# Designing a minibinder for PsbQ

The target is Photosystem II protein PsbQ from Synechococcus sp. RSCCF101.

Target sequence: MTRAAAALLIALTSAGCSLSPPGGVITQEERDELRTRLLRGFEQVRSYSYVMIHGAEPCPFALGVIKAAPTLLDDMEAARVQAQPLLDDPAEAPAVASRLKVLASWISEVRESRELAFEVMRDQCPDS

Starting binder: MEEIIKKMTKEEFLDFLEFLQKNFPPFYEKVKKLPDDKPIKEYIISNSALRRIFISYLFKKENQ

All structures here are predicted, and every effect on binding is a computational judgment of the modelled interface rather than a measurement.

## The binder helix along the target's Ser47 and Tyr50

The first variant, A49L/I55M, is predicted to bind far worse than the starting sequence, which remains the working design. Originally, binder Ala49 rests against target Tyr50, and binder Ile55 against target Glu43 and Ser47. The variant cannot be placed reliably on the target, so its contacts offer no explanation.

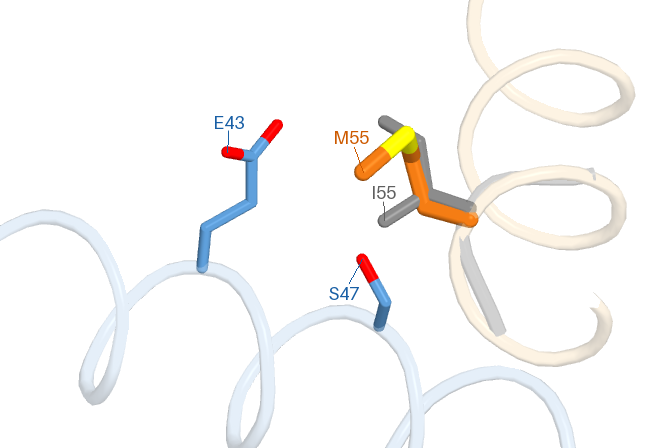
I55M overlaid on the earlier pose, with the old side chain in gray, the new one in orange, and target Glu43 and Ser47 in blue. The close-ups each come from a single predicted structure, whose polar contacts are dashed; the text counts only contacts that most of the models share.

F24L/F59M scores far below the working design. The binder's loop residue Phe24 covers target Tyr50, Val51, His54 and Gly55, while leucine reaches only His54 and Gly55. On the binder helix, Phe59 spans target Arg40, Glu43, Gln44 and Tyr48, while methionine keeps only Tyr48. A nearby salt bridge and hydrogen bond also vanish. Thinner packing probably contributes, though the replacements cannot be judged separately.

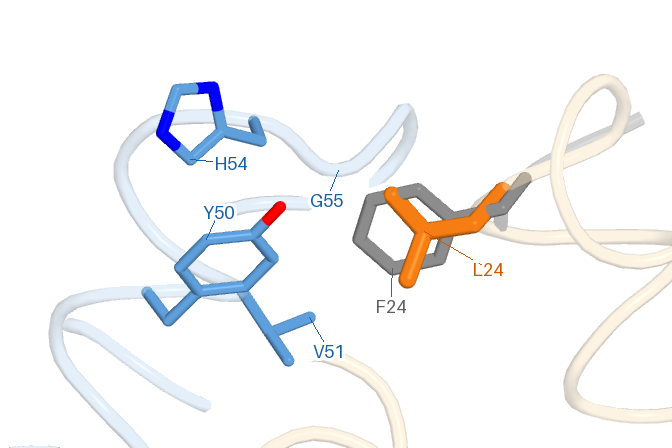
F24L beside target Tyr50, Val51, His54 and Gly55.

## The target's loop and the surface around it

N23F/K60Y is expected to reduce affinity. Binder Phe23 retains the backbone hydrogen bond to target Ala56 and adds packing against target Glu57 and Phe61. Binder Tyr60 touches Phe61, as lysine does. Target Tyr48 gains backbone hydrogen bonds from binder positions 59 and 60 but loses its bond with binder Ser56. These mostly added contacts do not readily explain the decline.

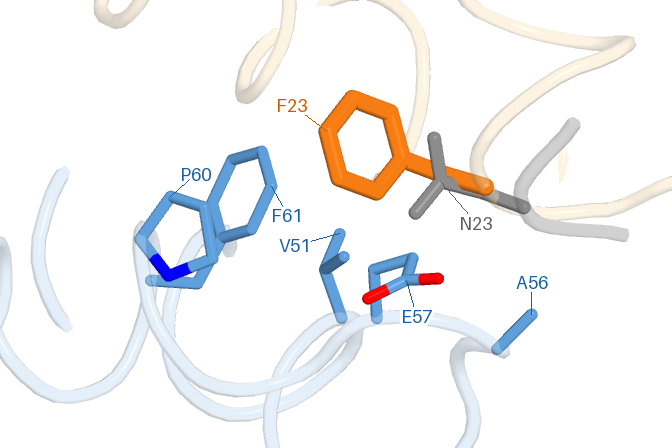
N23F with target Val51, Ala56, Glu57, Pro60 and Phe61.

With F24Q/S56M, predicted binding weakens sharply, and no dependable pose emerges. Glutamine puts a polar amide where binder Phe24 covers a partly hydrophobic patch. Methionine replaces binder Ser56, which sits close enough to hydrogen-bond to the backbone of target Ser47 and Tyr48, so a long side chain may not fit.

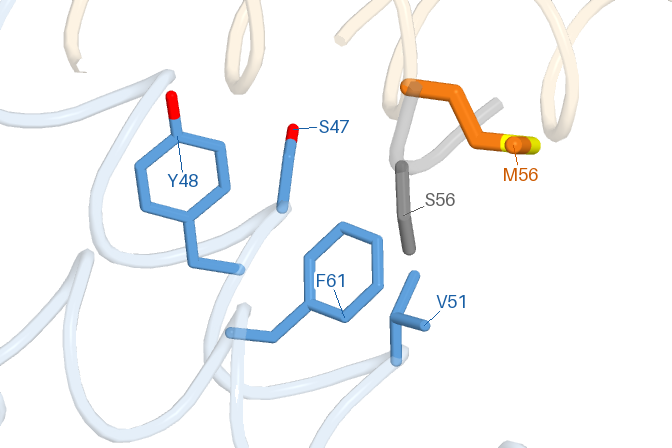
S56M among target Ser47, Tyr48, Val51 and Phe61.

K22W/S56M is predicted to bind much worse, with an uncertain placement. In the working design, binder Lys22 lies against target Glu57, and tryptophan removes a positive charge near that acid. S56M is shared with the previous variant, which suggests crowding at binder position 56 without isolating it.

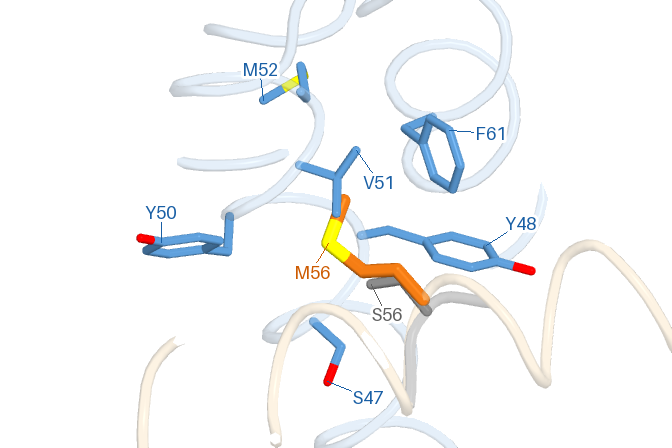
S56M overlaid on the earlier pose, with target Ser47, Tyr48, Tyr50, Val51, Met52 and Phe61.

## From the target's charged helix face to Phe61

The pair R52L/I55A scores far below the working design. Binder Arg52 ordinarily leans on target Tyr50, and binder Ile55 on target Glu43 and Ser47. Shortening both side chains could remove useful packing, but the variant has no trustworthy pose in which to check that idea.

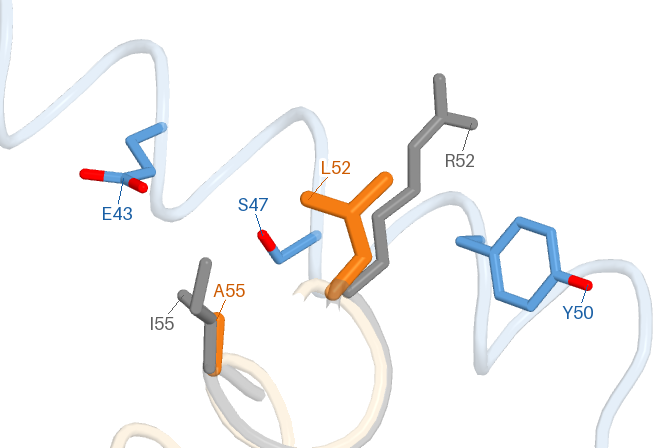
R52L/I55A overlaid on the earlier pose, with target Glu43, Ser47 and Tyr50.

P26K/K60H is predicted to strengthen binding, and both replacements enter the working design. Binder position 26 has no consistent target contact before or after, and binder His60 takes over lysine's packing against target Phe61. Elsewhere, binder Asn23 gains a hydrogen bond to the backbone of target Glu57, and the backbone of binder Phe59 gains one to target Tyr48. The binder may settle more favorably, through either replacement or both.

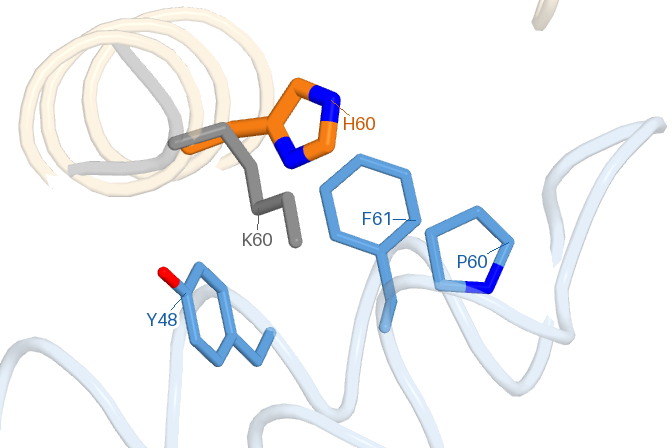
K60H near target Tyr48, Pro60 and Phe61.

I55R/F59N/E62P lowers the expected affinity. The binder adopts another pose, in which its Arg55 forms a salt bridge with target Glu112. Binder Asn59 makes none of phenylalanine's contacts, and binder Pro62 gives up glutamate's salt bridge to target Arg40. Proline may also disturb the helix, and the new charge pair apparently cannot offset the losses.

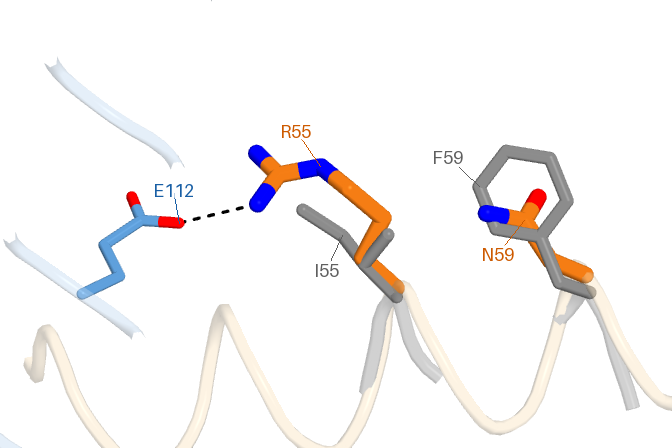
F59N and I55R with target Glu112, the old binder overlaid on the new pose.

R52L/I55A/E62A scores above the working design and replaces it. Binder Arg52 sits near the similarly charged target Arg46, whereas neutral Leu52 packs against target Arg46, Ser47 and Tyr50, plausibly relieving repulsion. Binder Ala55 only grazes target Glu43 and Ser47, and binder Ala62 loses the salt bridge to target Arg40.

Recall that R52L/I55A scores very poorly on the starting sequence. The difference lies in E62A, the P26K/K60H background or both, and the contacts do not say which. A replacement's value can depend on the sequence around it.

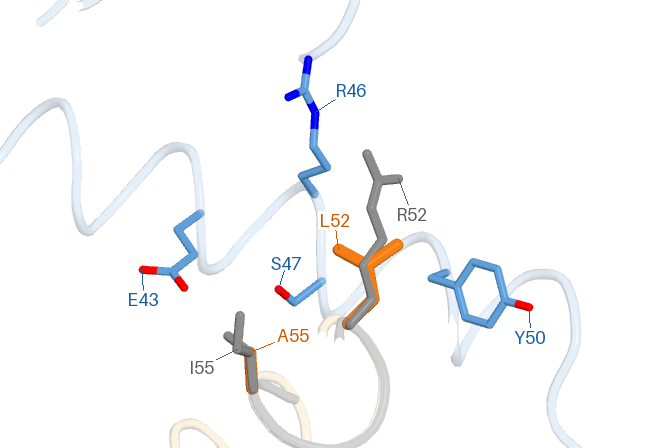
R52L and I55A facing target Glu43, Arg46, Ser47 and Tyr50.

## The target's aromatic residues and their neighbors

F19L/N63L is expected to reduce affinity greatly. In the working design, binder Phe19 meets target Phe61, and binder Asn63 hydrogen-bonds to target Tyr48. The variant docks differently, with its Leu19 brushing target Ile53 and His54 and its Leu63 against target Tyr50. One or both original contacts may help set the binder's orientation.

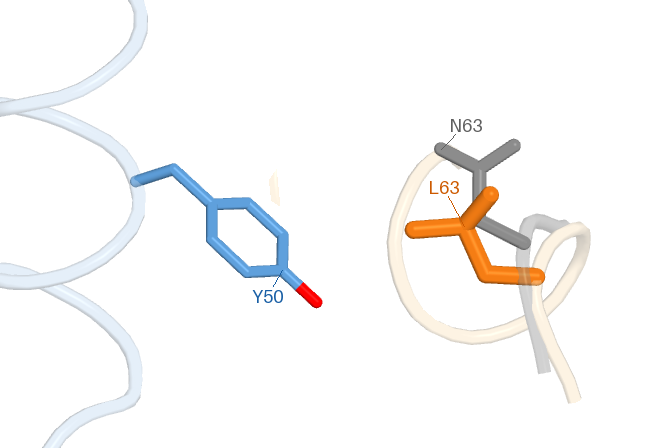
N63L with target Tyr50, the old binder overlaid on the new pose.

For K22R/L52N/S56L, predicted binding is far worse, and the pose is unresolved. Arginine preserves the binder's charge near target Glu57, but asparagine puts a polar group where binder Leu52 provides nonpolar packing. Leucine at binder position 56 adds bulk close to the target backbone, again suggesting a lack of room.

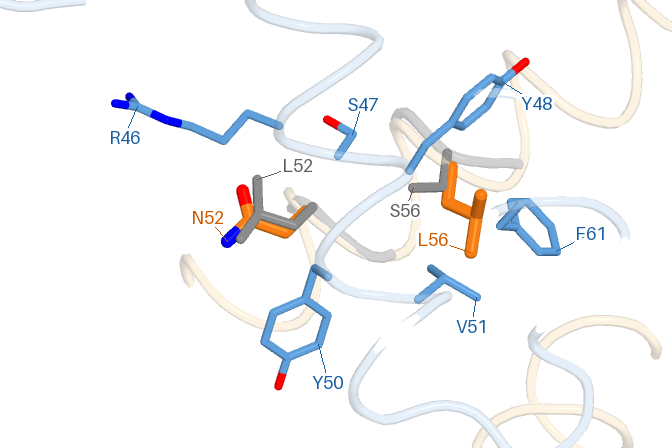
S56L and L52N overlaid on the earlier pose, with target Arg46, Ser47, Tyr48, Tyr50, Val51 and Phe61.

F24Y/F59L falls far below the working design in score and yields no reliable complex. Tyrosine adds a hydroxyl to the binder ring beside target Val51 and His54, where burying it could be costly. Leucine removes the flat binder ring that lies against target Tyr48. Either could account for the loss.

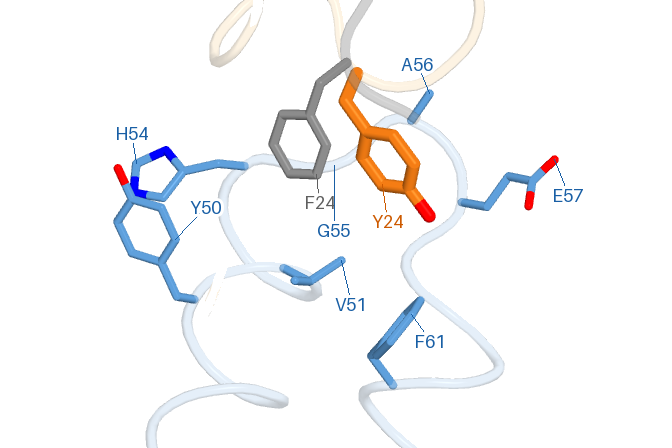
F24Y with target Tyr50, Val51, His54, Gly55, Ala56, Glu57 and Phe61.

F24L/F27Y/L52W is predicted to weaken binding substantially. Binder Leu24 retains only target His54, and binder Tyr27 loses phenylalanine's faint contact with target Tyr50. Binder Trp52, despite its size, reaches the same residues as leucine. The binder's Ile53 also shifts from target Tyr50 to Val51, and its Asn23 loses the bond to target Glu57, suggesting a less favorable seating.

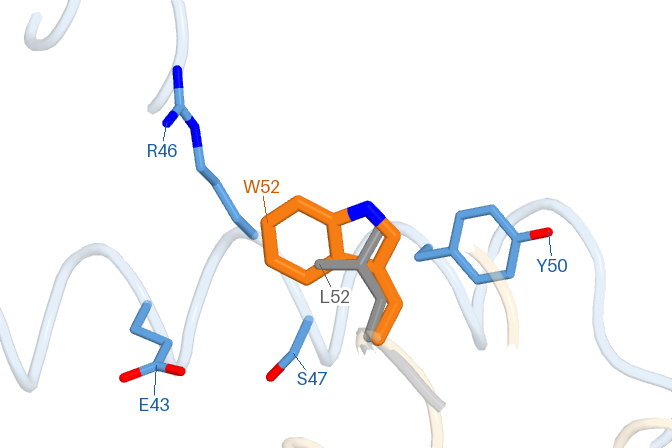
L52W beside target Glu43, Arg46, Ser47 and Tyr50.

A49L/L52Y/F59N brings a large drop in expected affinity, with no well-defined pose. Binder positions 49 and 52 both touch target Tyr50, so enlarging them together may crowd that ring. Asparagine at binder position 59 also offers much less surface than phenylalanine to target Arg40, Glu43, Gln44 and Tyr48.

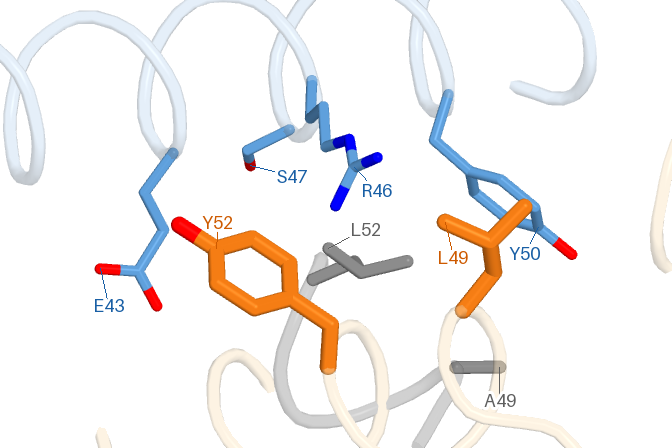
L52Y and A49L with target Glu43, Arg46, Ser47 and Tyr50.

## Contacts along the target's backbone

K22R/S56D scores far below the working design, and its placement is unreliable. The change at binder position 22 conserves charge, although it is never tested alone. Aspartate at binder position 56 would bring a negative charge near the backbone carbonyls of target Ser47 and Tyr48, probably a poor setting for it.

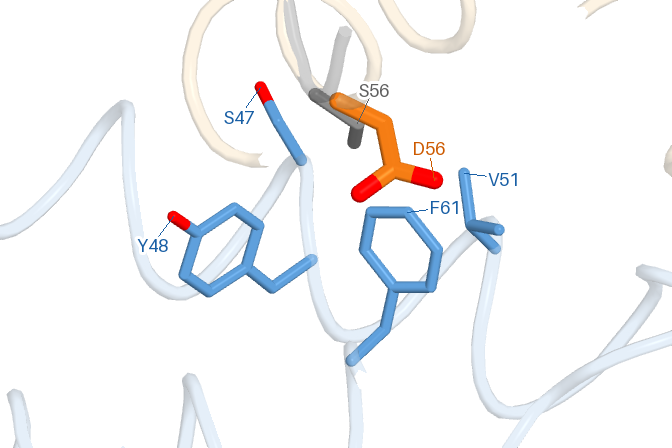
S56D overlaid on the earlier pose, with target Ser47, Tyr48, Val51 and Phe61.

N23Y/F24V leaves predicted binding about the same and is not carried forward. Binder Val24 only skims the patch that phenylalanine covers, and binder Ser56 loses its hydrogen bonds. However, binder Tyr23 keeps the backbone bond to target Ala56 and packs against target Glu57 and Phe61, while binder Pro25 now meets target Ala56. These gains may balance the losses, so Phe24 is not indispensable in every setting.

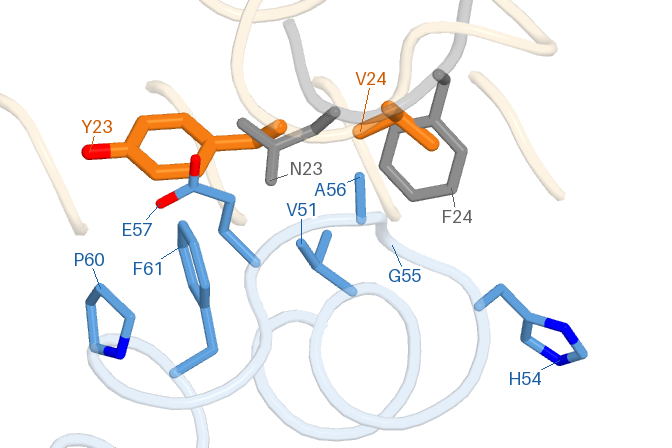
N23Y/F24V with target Val51, His54, Gly55, Ala56, Glu57, Pro60 and Phe61.

S56A/F59H is expected to enhance affinity and becomes the working design. Binder Ala56 lacks serine's hydroxyl but still nestles against target Ser47, bonding to it through the backbone. Binder His59 preserves ring packing against target Arg40, Gln44 and Tyr48, keeps the backbone bond to Tyr48, and adds a hydrogen bond to target Glu43. Binder Ala55 now packs against Glu43 too. A polar ring plausibly suits this polar surface, though the gain belongs to the pair.

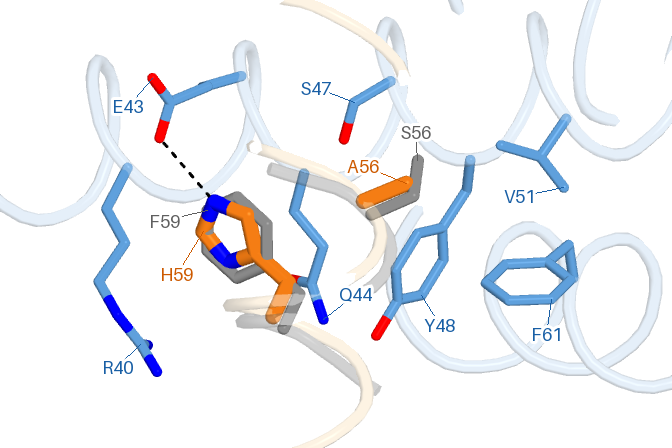
F59H and S56A with target Arg40, Glu43, Gln44, Ser47, Tyr48, Val51 and Phe61.

A55P/A56I is predicted to bind far worse and has no credible docked arrangement. The binder's two alanines fit against target Glu43 and Ser47, respectively. Proline lacks the backbone hydrogen needed for regular helical bonding, while isoleucine brings branched bulk to a tight site. Distortion, crowding or both may be responsible.

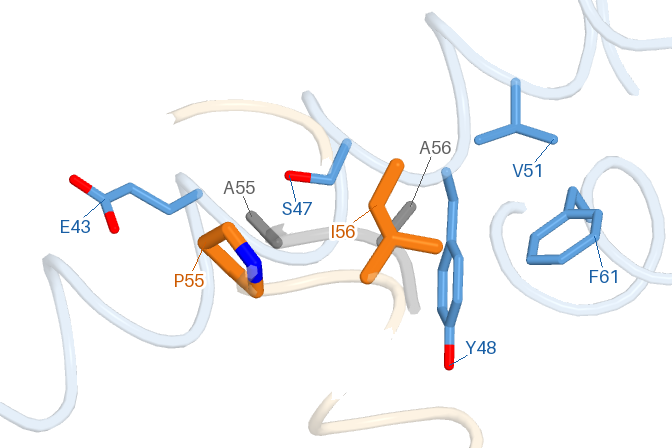
A56I and A55P with target Glu43, Ser47, Tyr48, Val51 and Phe61.

I53L/H59L scores far below the working design, leaving the pose in doubt. Leucine at binder position 53 reshapes a side chain that touches target Tyr50. At binder position 59, it supplies neither a ring nor a hydrogen-bonding partner for target Glu43, a likely cost that this pair does not isolate.

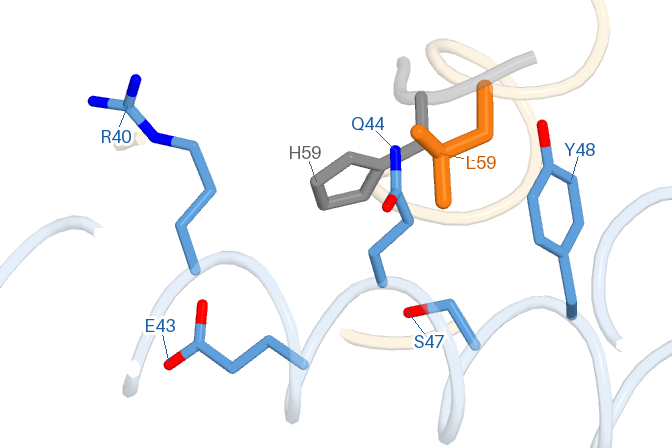
H59L beside target Arg40, Glu43, Gln44, Ser47 and Tyr48.

## The whole interface

The best design overall carries P26K/R52L/I55A/S56A/F59H/K60H/E62A. It is predicted to bind far better than the start, and its interface is modelled with confidence.

Final binder: MEEIIKKMTKEEFLDFLEFLQKNFPKFYEKVKKLPDDKPIKEYIISNSALRLIFAAYLHHKANQ

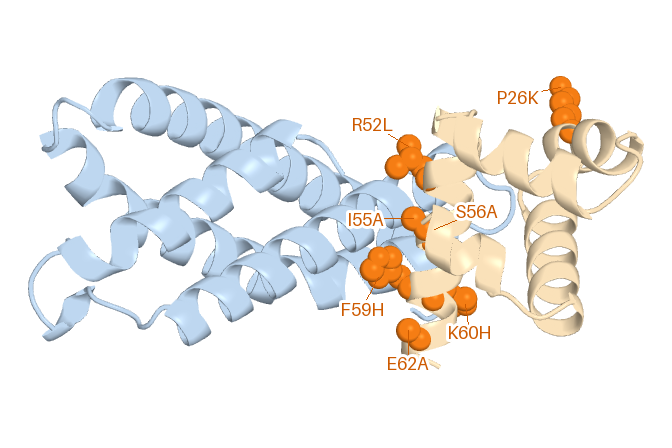
The final complex, with the target in pale blue, the binder in pale orange and the side chains that differ from the start as orange spheres.

The predictions favor a binder helix lying close against the target from Arg40 to Tyr50. Binder position 56 does best when small and uncharged, as alanine or serine. Position 59 favors a ring, with histidine also able to bond to target Glu43. Leucine at binder position 52 suits the surface beside target Arg46, but it and Ala55 are favored only in designs that also carry Lys26, His60 and Ala62. Binder Ala49 and Ile53 complete the packing around target Tyr50.

Around that core, the favored design sets its Phe19 and His60 against target Phe61, and its Asn63 bonds to target Tyr48. Binder Lys22 and Asn23 hold the target's loop, while binder Phe24 supplies broad hydrophobic coverage that is worth keeping unless neighboring residues compensate.

Because every variant combines replacements, these preferences remain inferences. The predictions argue against bulk or negative charge at binder position 56, a nonaromatic residue at 59, leucine at 49, large aromatics at 52, and proline in the contacting helix.